Side-chain replacements in a minibinder against a Nocardia DUF1918 domain-containing protein

The target, a DUF1918 domain-containing protein from Nocardia (possibly one domain of it): MHAKPGDWLVIEGHTVGCAVRRGLIEEVHSADGSPPYLVHWTDDGHRALTFPGPDAYVLTGSELRAQEEVAAARFSSMQHQPSHPV

The starting minibinder, 93 residues long: SIRIRMEFESPERAYEAMRELMNSEFMEARRRGEAMRLRIDLDLPDNILEVESVFKSREVMERYRRIARRILRRIRRRYSPEELRGMRMRVRQ

Backbone model:
């Protein structure tokens, strides 16, 4: 696993379509981009020095935006189900 | 699953313990593909070191439970109660 400052650490959920956590990688101290990373977690705002597990992966900012666009489209189609009250 | 939480009085002690965990036999689970989840977090304002791990099977978990217990015993002996304020390991199914 290799990362640069500005990349994102994403922890995959066990349930399909559910990401558990996203964190901005603020610092990488290794020359080769290997962990641990200083991560700013978006869900609780905490900063932690994180050594990630096999359930984690790194995305660039553009890759994360692309992933979020797909998720948003999927959510929107779910909300158009014909069970609306009048 | 095995969850470990250690509360240190200083960031230097917490970082020392984190490095020991990173270099420990417990981390072989990661290299050998035996862990489904294995993350070490050091919360730097509060000096809280946490490990979250989930293993392929109960048998694998029990092997790493014994390894983790050995490592935690070594850490407890290294630090005074003032330096290491709390240490807990929870094991689930």
């Amino acid at each position: 696993m290799h990362a640069k400052p500005g990349d994102w650490l994403v922890i995959e959920g066990h349930t399909v379509g559910c990401a558990v956590r996203r964190g901005l990688i603020e610092e990488v101290h290794s020359a080769d981009g290997s962990p641990p990373y200083l991560v700013h977690w978006t869900d609780d705002g905490h900063r932690a020095l994180t050594f990630p597990g096999p359930d984690a992966y790194v995305l660039t900012g553009s890759e994360l935006r692309a992933q979020e666009e797909v998720a948003a489209a999927r959510f929107s189609s779910m909300q158009h189900q014909p069970s609306h009250p009048v | 699953s095995i969850r470990i939480r250690m509360e240190f009085e200083s960031p230097e002690r917490a970082y020392e313990a984190m490095r020991e965990l990173m270099n420990s036999e417990f981390m072989e689970a990661r290299r050998r593909g035996e862990a489904m989840r294995l993350r070490i977090d050091l919360d730097l304002p509060d000096n809280i070191l946490e490990v979250e791990s989930v293993f392929k099977s109960r048998e694998v978990m029990e092997r790493y439970r014994r390894i983790a217990r050995r490592i935690l015993r070594r850490i407890r002996r290294r630090y005074s109660p003032e330096e290491l304020r709390g240490m807990r390991m929870r094991v689930r199914q």

The site centres on the target strand from H46 to F51 and the loop that follows it. The binder's second strand runs alongside, with backbone hydrogen bonds from L38, I40 and L42 to target G53, F51 and L49, respectively. From the binder's first two helices, Y15, M18, M22, M27 and R30 cover a nonpolar patch formed by target P36, L49 and F51. All structures and binding effects described here are computed, not measured. The starting design is the first lead.

Round 1 tests I40->F/D41->S. Binder I40 rests against target F51, and D41 hydrogen-bonds to target T50. The double change greatly decreases predicted affinity, and no reliable complex emerges. The larger ring may crowd F51, but its effect cannot be separated from the loss of the aspartate.

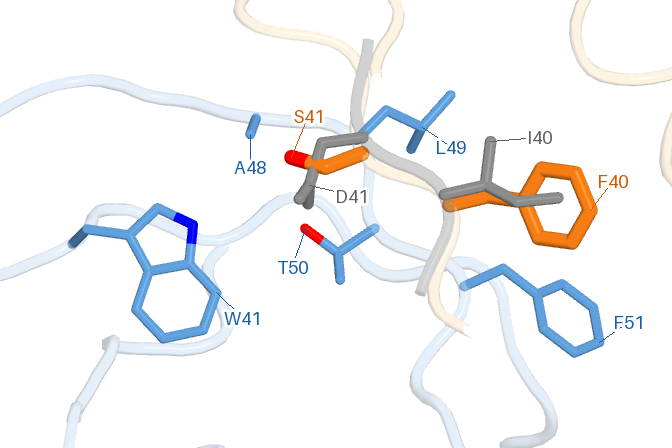
I40->F/D41->S near target L49, T50 and F51, with old side chains gray, new ones orange and target residues blue. Throughout, dashed lines are the polar contacts of just the one model drawn; a bond that most other predictions lack is treated as absent in the text.

Round 2 tests M22->Y/L38->W. Binder M22, in the first helix, touches target P36 and F51, while L38 bonds through its backbone to target G53. Compared with the current lead, the pair produces much looser predicted binding. The binder's placement becomes uncertain, perhaps because one or both aromatic rings are too bulky.

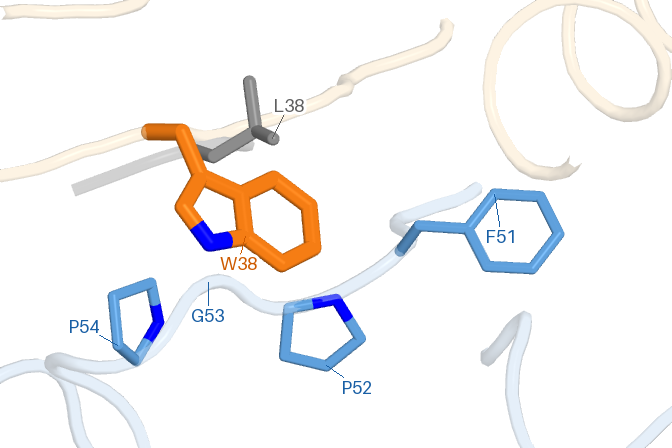
L38->W beside target F51, P52, G53 and P54.

Round 3 makes D41->E, lengthening the binder side chain that hydrogen-bonds to target T50. Engineered into the current lead, it is predicted to roughly preserve binding, and it is not kept. The glutamate lies against T50 and forms a salt bridge with target R21, and binder R39 no longer sits close to that like charge. These gains may be offset by the lost hydrogen bond and a more flexible side chain.

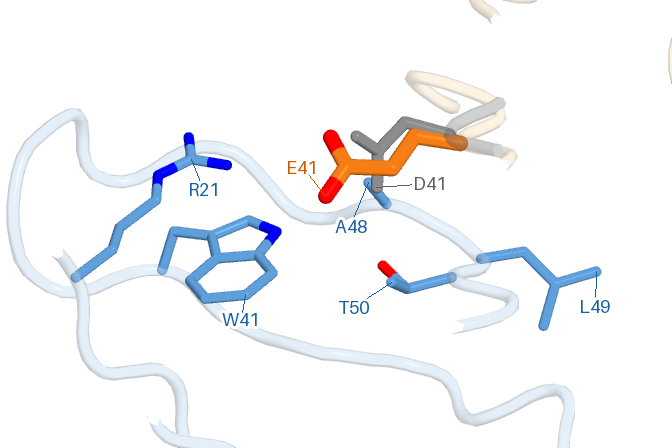
D41->E with target R21, W41 and T50.

Round 4 places M18->H in the binder's first helix, where the methionine leans on target L49. Against the current lead, it is predicted to leave a far poorer binder. No dependable binding mode is found, probably because a rigid, polar ring suits this nonpolar patch badly.

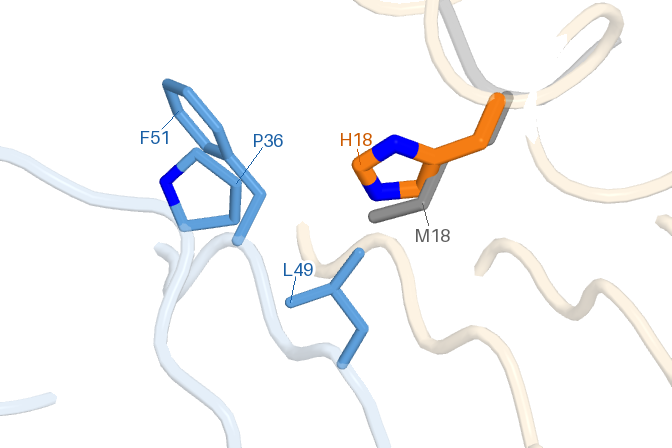
M18->H with target P36, L49 and F51.

Round 5 combines M18->V/I40->M, at binder residues that touch target L49 and F51, respectively. The computed outcome is negative for binding, and the new contacts cannot be assigned. Valine shortens one side chain and methionine removes the branch from the other; either could weaken the fit.

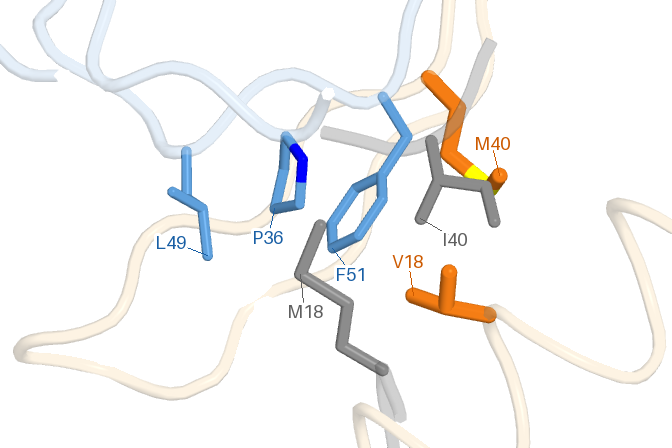
M18->V/I40->M near target P36, L49 and F51.

Round 6 tests L38->I, where the binder's leucine meets the target through a backbone bond to G53. The change increases predicted affinity, and this variant becomes the current lead. Isoleucine makes the same bond, so the contacts do not explain the gain. Its shape may fit the surrounding binder structure better.

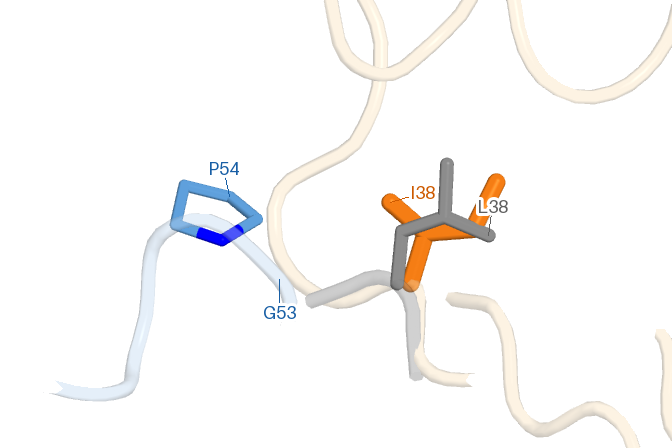
L38->I beside target G53 and P54.

Round 7 introduces L42->F. Binder L42 meets target L49 through both a backbone bond and side-chain contact. Compared with the current lead, the replacement produces much looser modelled binding. No trustworthy complex results, and the ring may be too large for the paired strands to accommodate.

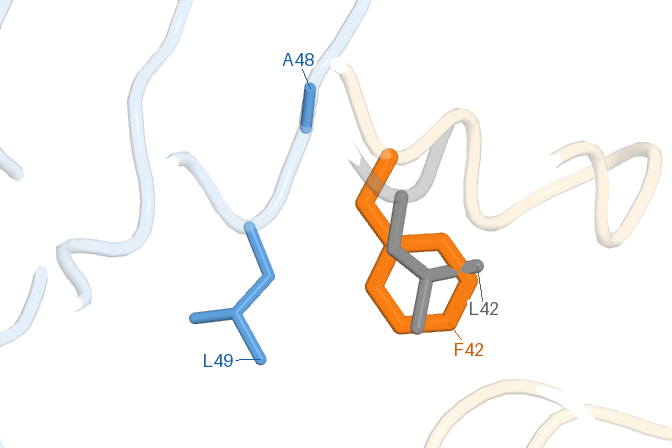
L42->F laid onto the earlier design's pose, with target A48 and L49.

Round 8 makes I40->L, at the binder residue that both pairs with and rests against target F51. In the current lead, it is predicted to loosen binding sharply, leaving the docking uncertain. The two residues are isomers, so shape probably matters here, particularly isoleucine's branch next to the backbone.

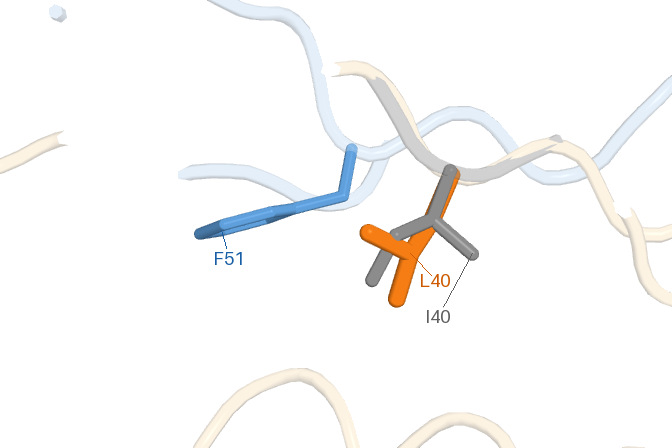
I40->L beside target F51.

Round 9 tests M22->A/R37->Y. Binder M22 covers target P36 and F51, and R37 lies along target D55 in a salt bridge. The pair is predicted to leave a much poorer binder, with no settled position on the target. Lost nonpolar bulk, lost charge or both could be responsible.

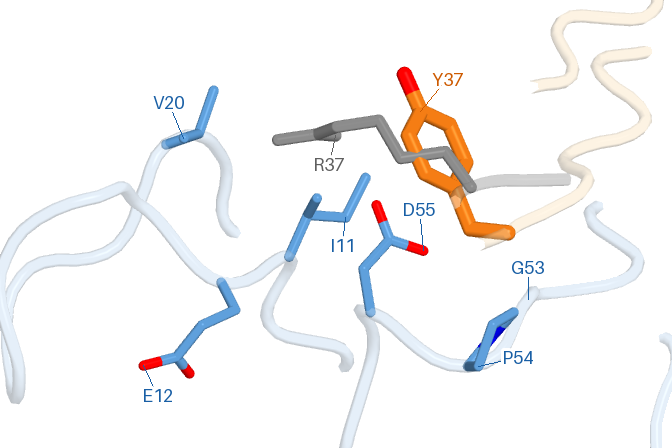
R37->Y laid onto the earlier design's pose, near target I11, P54 and D55.

Round 10 tries I40->E, again replacing the binder isoleucine against target F51. The computed outcome is strongly negative for binding, and the interface cannot be modelled reliably. Burying a carboxylate against an aromatic ring, away from water, is likely to be costly.

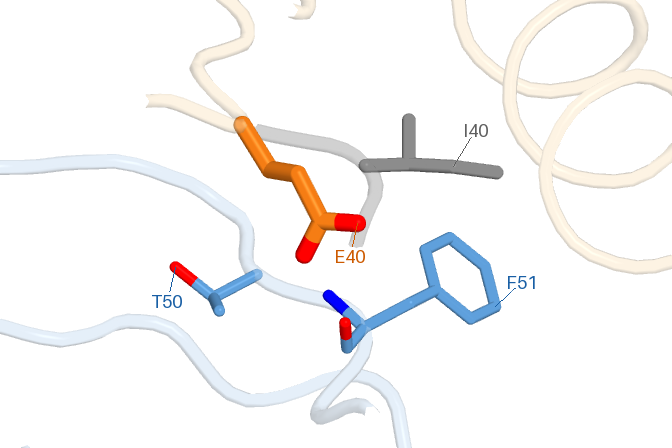
I40->E with target T50 and F51.

Round 11 makes M22->V, at the binder's contact with target P36 and F51. The change greatly decreases predicted affinity and yields no convincing complex. Valine may be too short to span both residues, and it is also less suited to a helix.

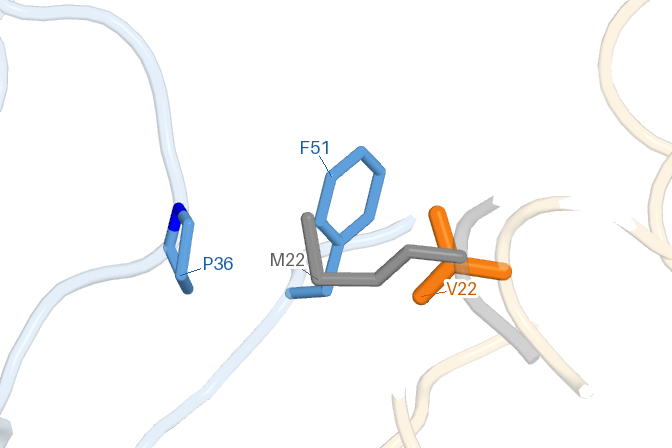
M22->V with target P36 and F51.

Round 12 tests R37->M, at the binder's salt bridge with target D55. Compared with the current lead, it produces far looser predicted binding. The bound arrangement is unresolved, but methionine retains a long chain without the charged tip, which suggests that the charge pairing matters.

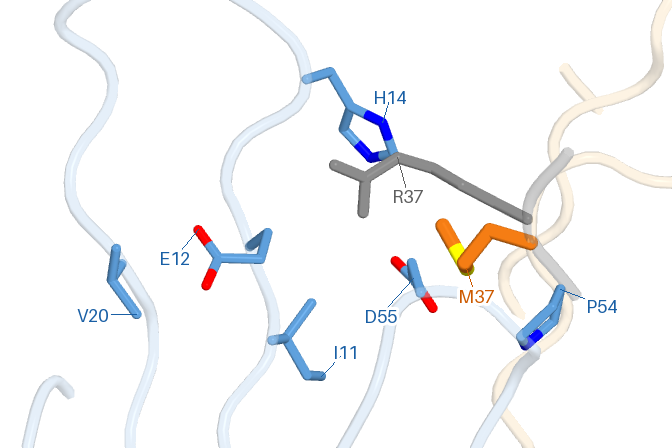
R37->M near target E12, P54 and D55.

Round 13 combines R39->N/D43->Y. Binder R39 touches target I11 and T50, and D43 hydrogen-bonds to target H46. Engineered into the current lead, the pair is predicted to tighten binding, and both replacements are carried forward. N39 only grazes target F51, P52 and G53, while Y43 settles against target H46 and A48. The ring's broad contact is a plausible cause, though this round alone cannot divide the credit.

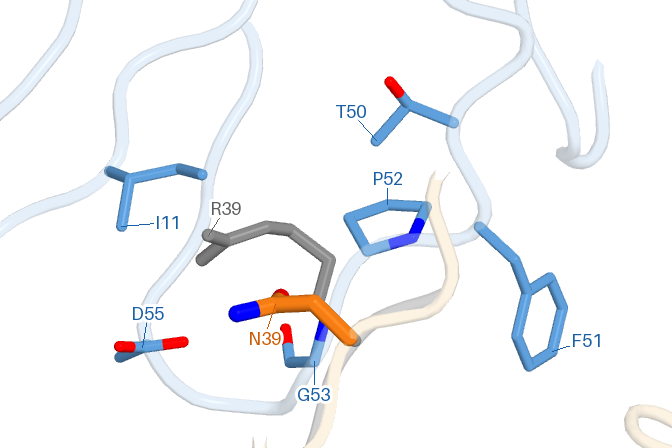
R39->N near target I11, T50, F51, P52 and G53.

Round 14 makes Y43->M, replacing the binder ring that covers target H46 and A48. Against the current lead, it is predicted to leave a far poorer binder. Methionine merely brushes target R47 and A48, so losing the close fit with H46 is a likely reason.

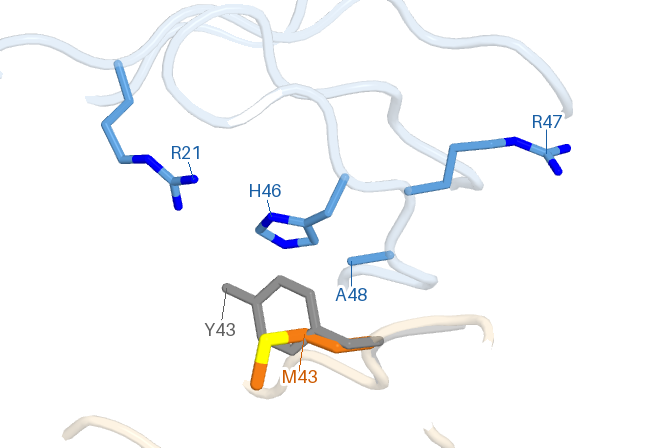
Y43->M with target H46, R47 and A48.

Round 15 tests N39->R, restoring the binder's arginine where asparagine skims target F51, P52 and G53. The computed outcome is positive for binding, and the variant becomes the current lead. R39 lies against target T50, a contact that may outweigh its closeness to the positive charge of target R21. This design differs from the round 6 lead only by D43->Y, so the gain in round 13 can be attributed to the tyrosine.

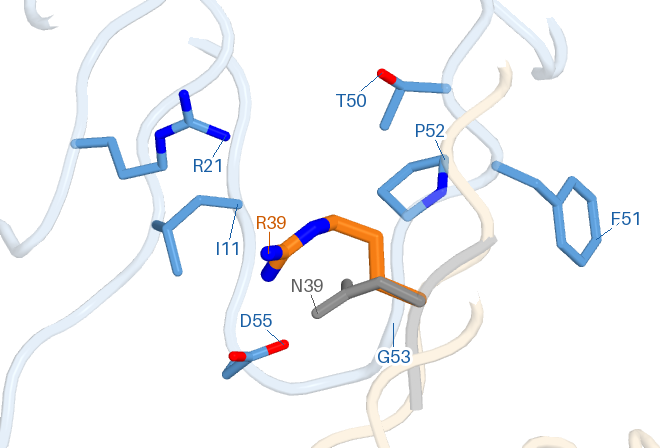
N39->R near target I11, R21 and T50.

Round 16 makes I38->V, trimming one carbon from the binder residue paired with target G53. The change greatly decreases predicted affinity. The backbone bond persists, binder M18 gains contact with target P36 and F51, and binder R39 reaches target I11, so the contacts do not account for the loss. Since leucine also trails isoleucine, the position may need both isoleucine's volume and its branching.

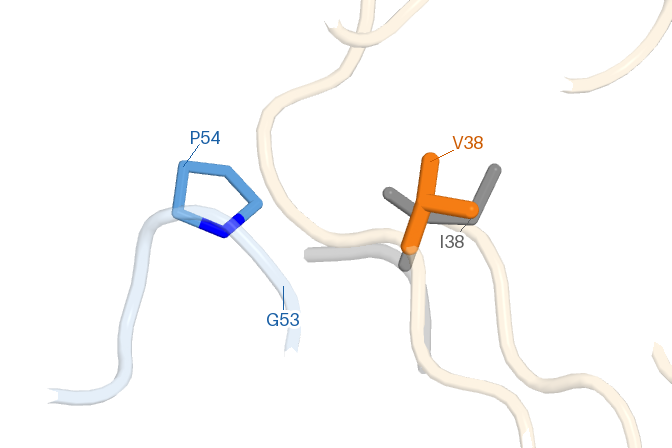
I38->V beside target G53 and P54.

Round 17 tests Y43->R. In the current lead, binder Y43 covers target H46 and A48 and also hydrogen-bonds to target R21. The replacement produces about equivalent predicted binding and is not kept. Arginine retains only the H46 contact. Its flat guanidinium group may stand in for the ring there in a way that methionine does not.

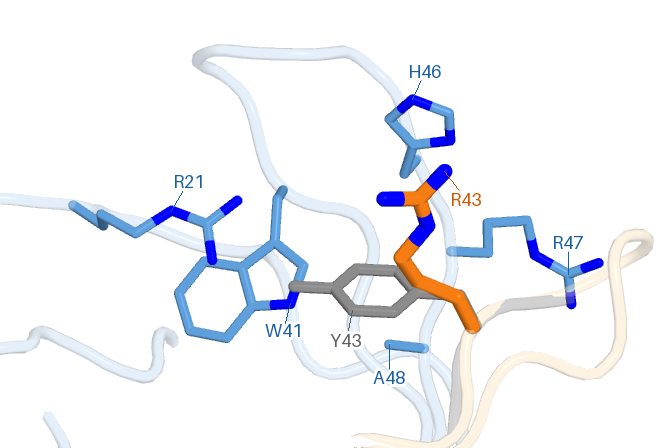
Y43->R with target R21, H46 and A48.

The best design overall is the round 15 lead, which carries L38->I/D43->Y and is predicted to bind far better than the start. Its interface is modelled with confidence and includes a further backbone bond, between binder L44 and target R47.

Its sequence: SIRIRMEFESPERAYEAMRELMNSEFMEARRRGEAMRIRIDLYLPDNILEVESVFKSREVMERYRRIARRILRRIRRRYSPEELRGMRMRVRQ

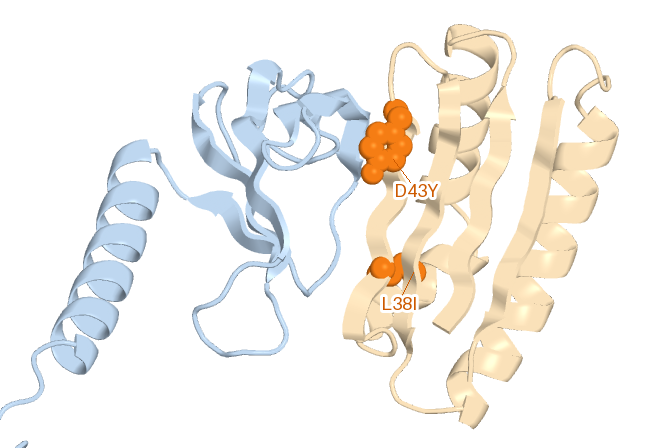
The whole final complex, with the target pale blue, the binder pale orange and the side chains from L38->I/D43->Y as orange spheres.

Against this target, the predictions favor a binder strand whose positions 38, 40, 42 and 44 pair with the backbone of target G53, F51, L49 and R47. Side-chain shape along it appears tightly constrained, with isoleucine preferred at 38 and 40 and leucine at 42. At one end, binder position 37 favors arginine opposite target D55. At the other, position 43 favors a large side chain with a flat group, tyrosine or arginine, against target H46. Between them, arginine at 39 and either aspartate or glutamate at 41 suit target T50. On the binder's first helix, long, flexible methionines at 18 and 22 are favored over the target's P36, L49 and F51 patch.

The predictions argue against a polar ring at binder position 18, a short side chain at 22, loss of the charge at 37, an acid at 40, phenylalanine at 42 and methionine at 43. Even conservative replacements, such as leucine at 40 or valine at 38, carry a large predicted cost.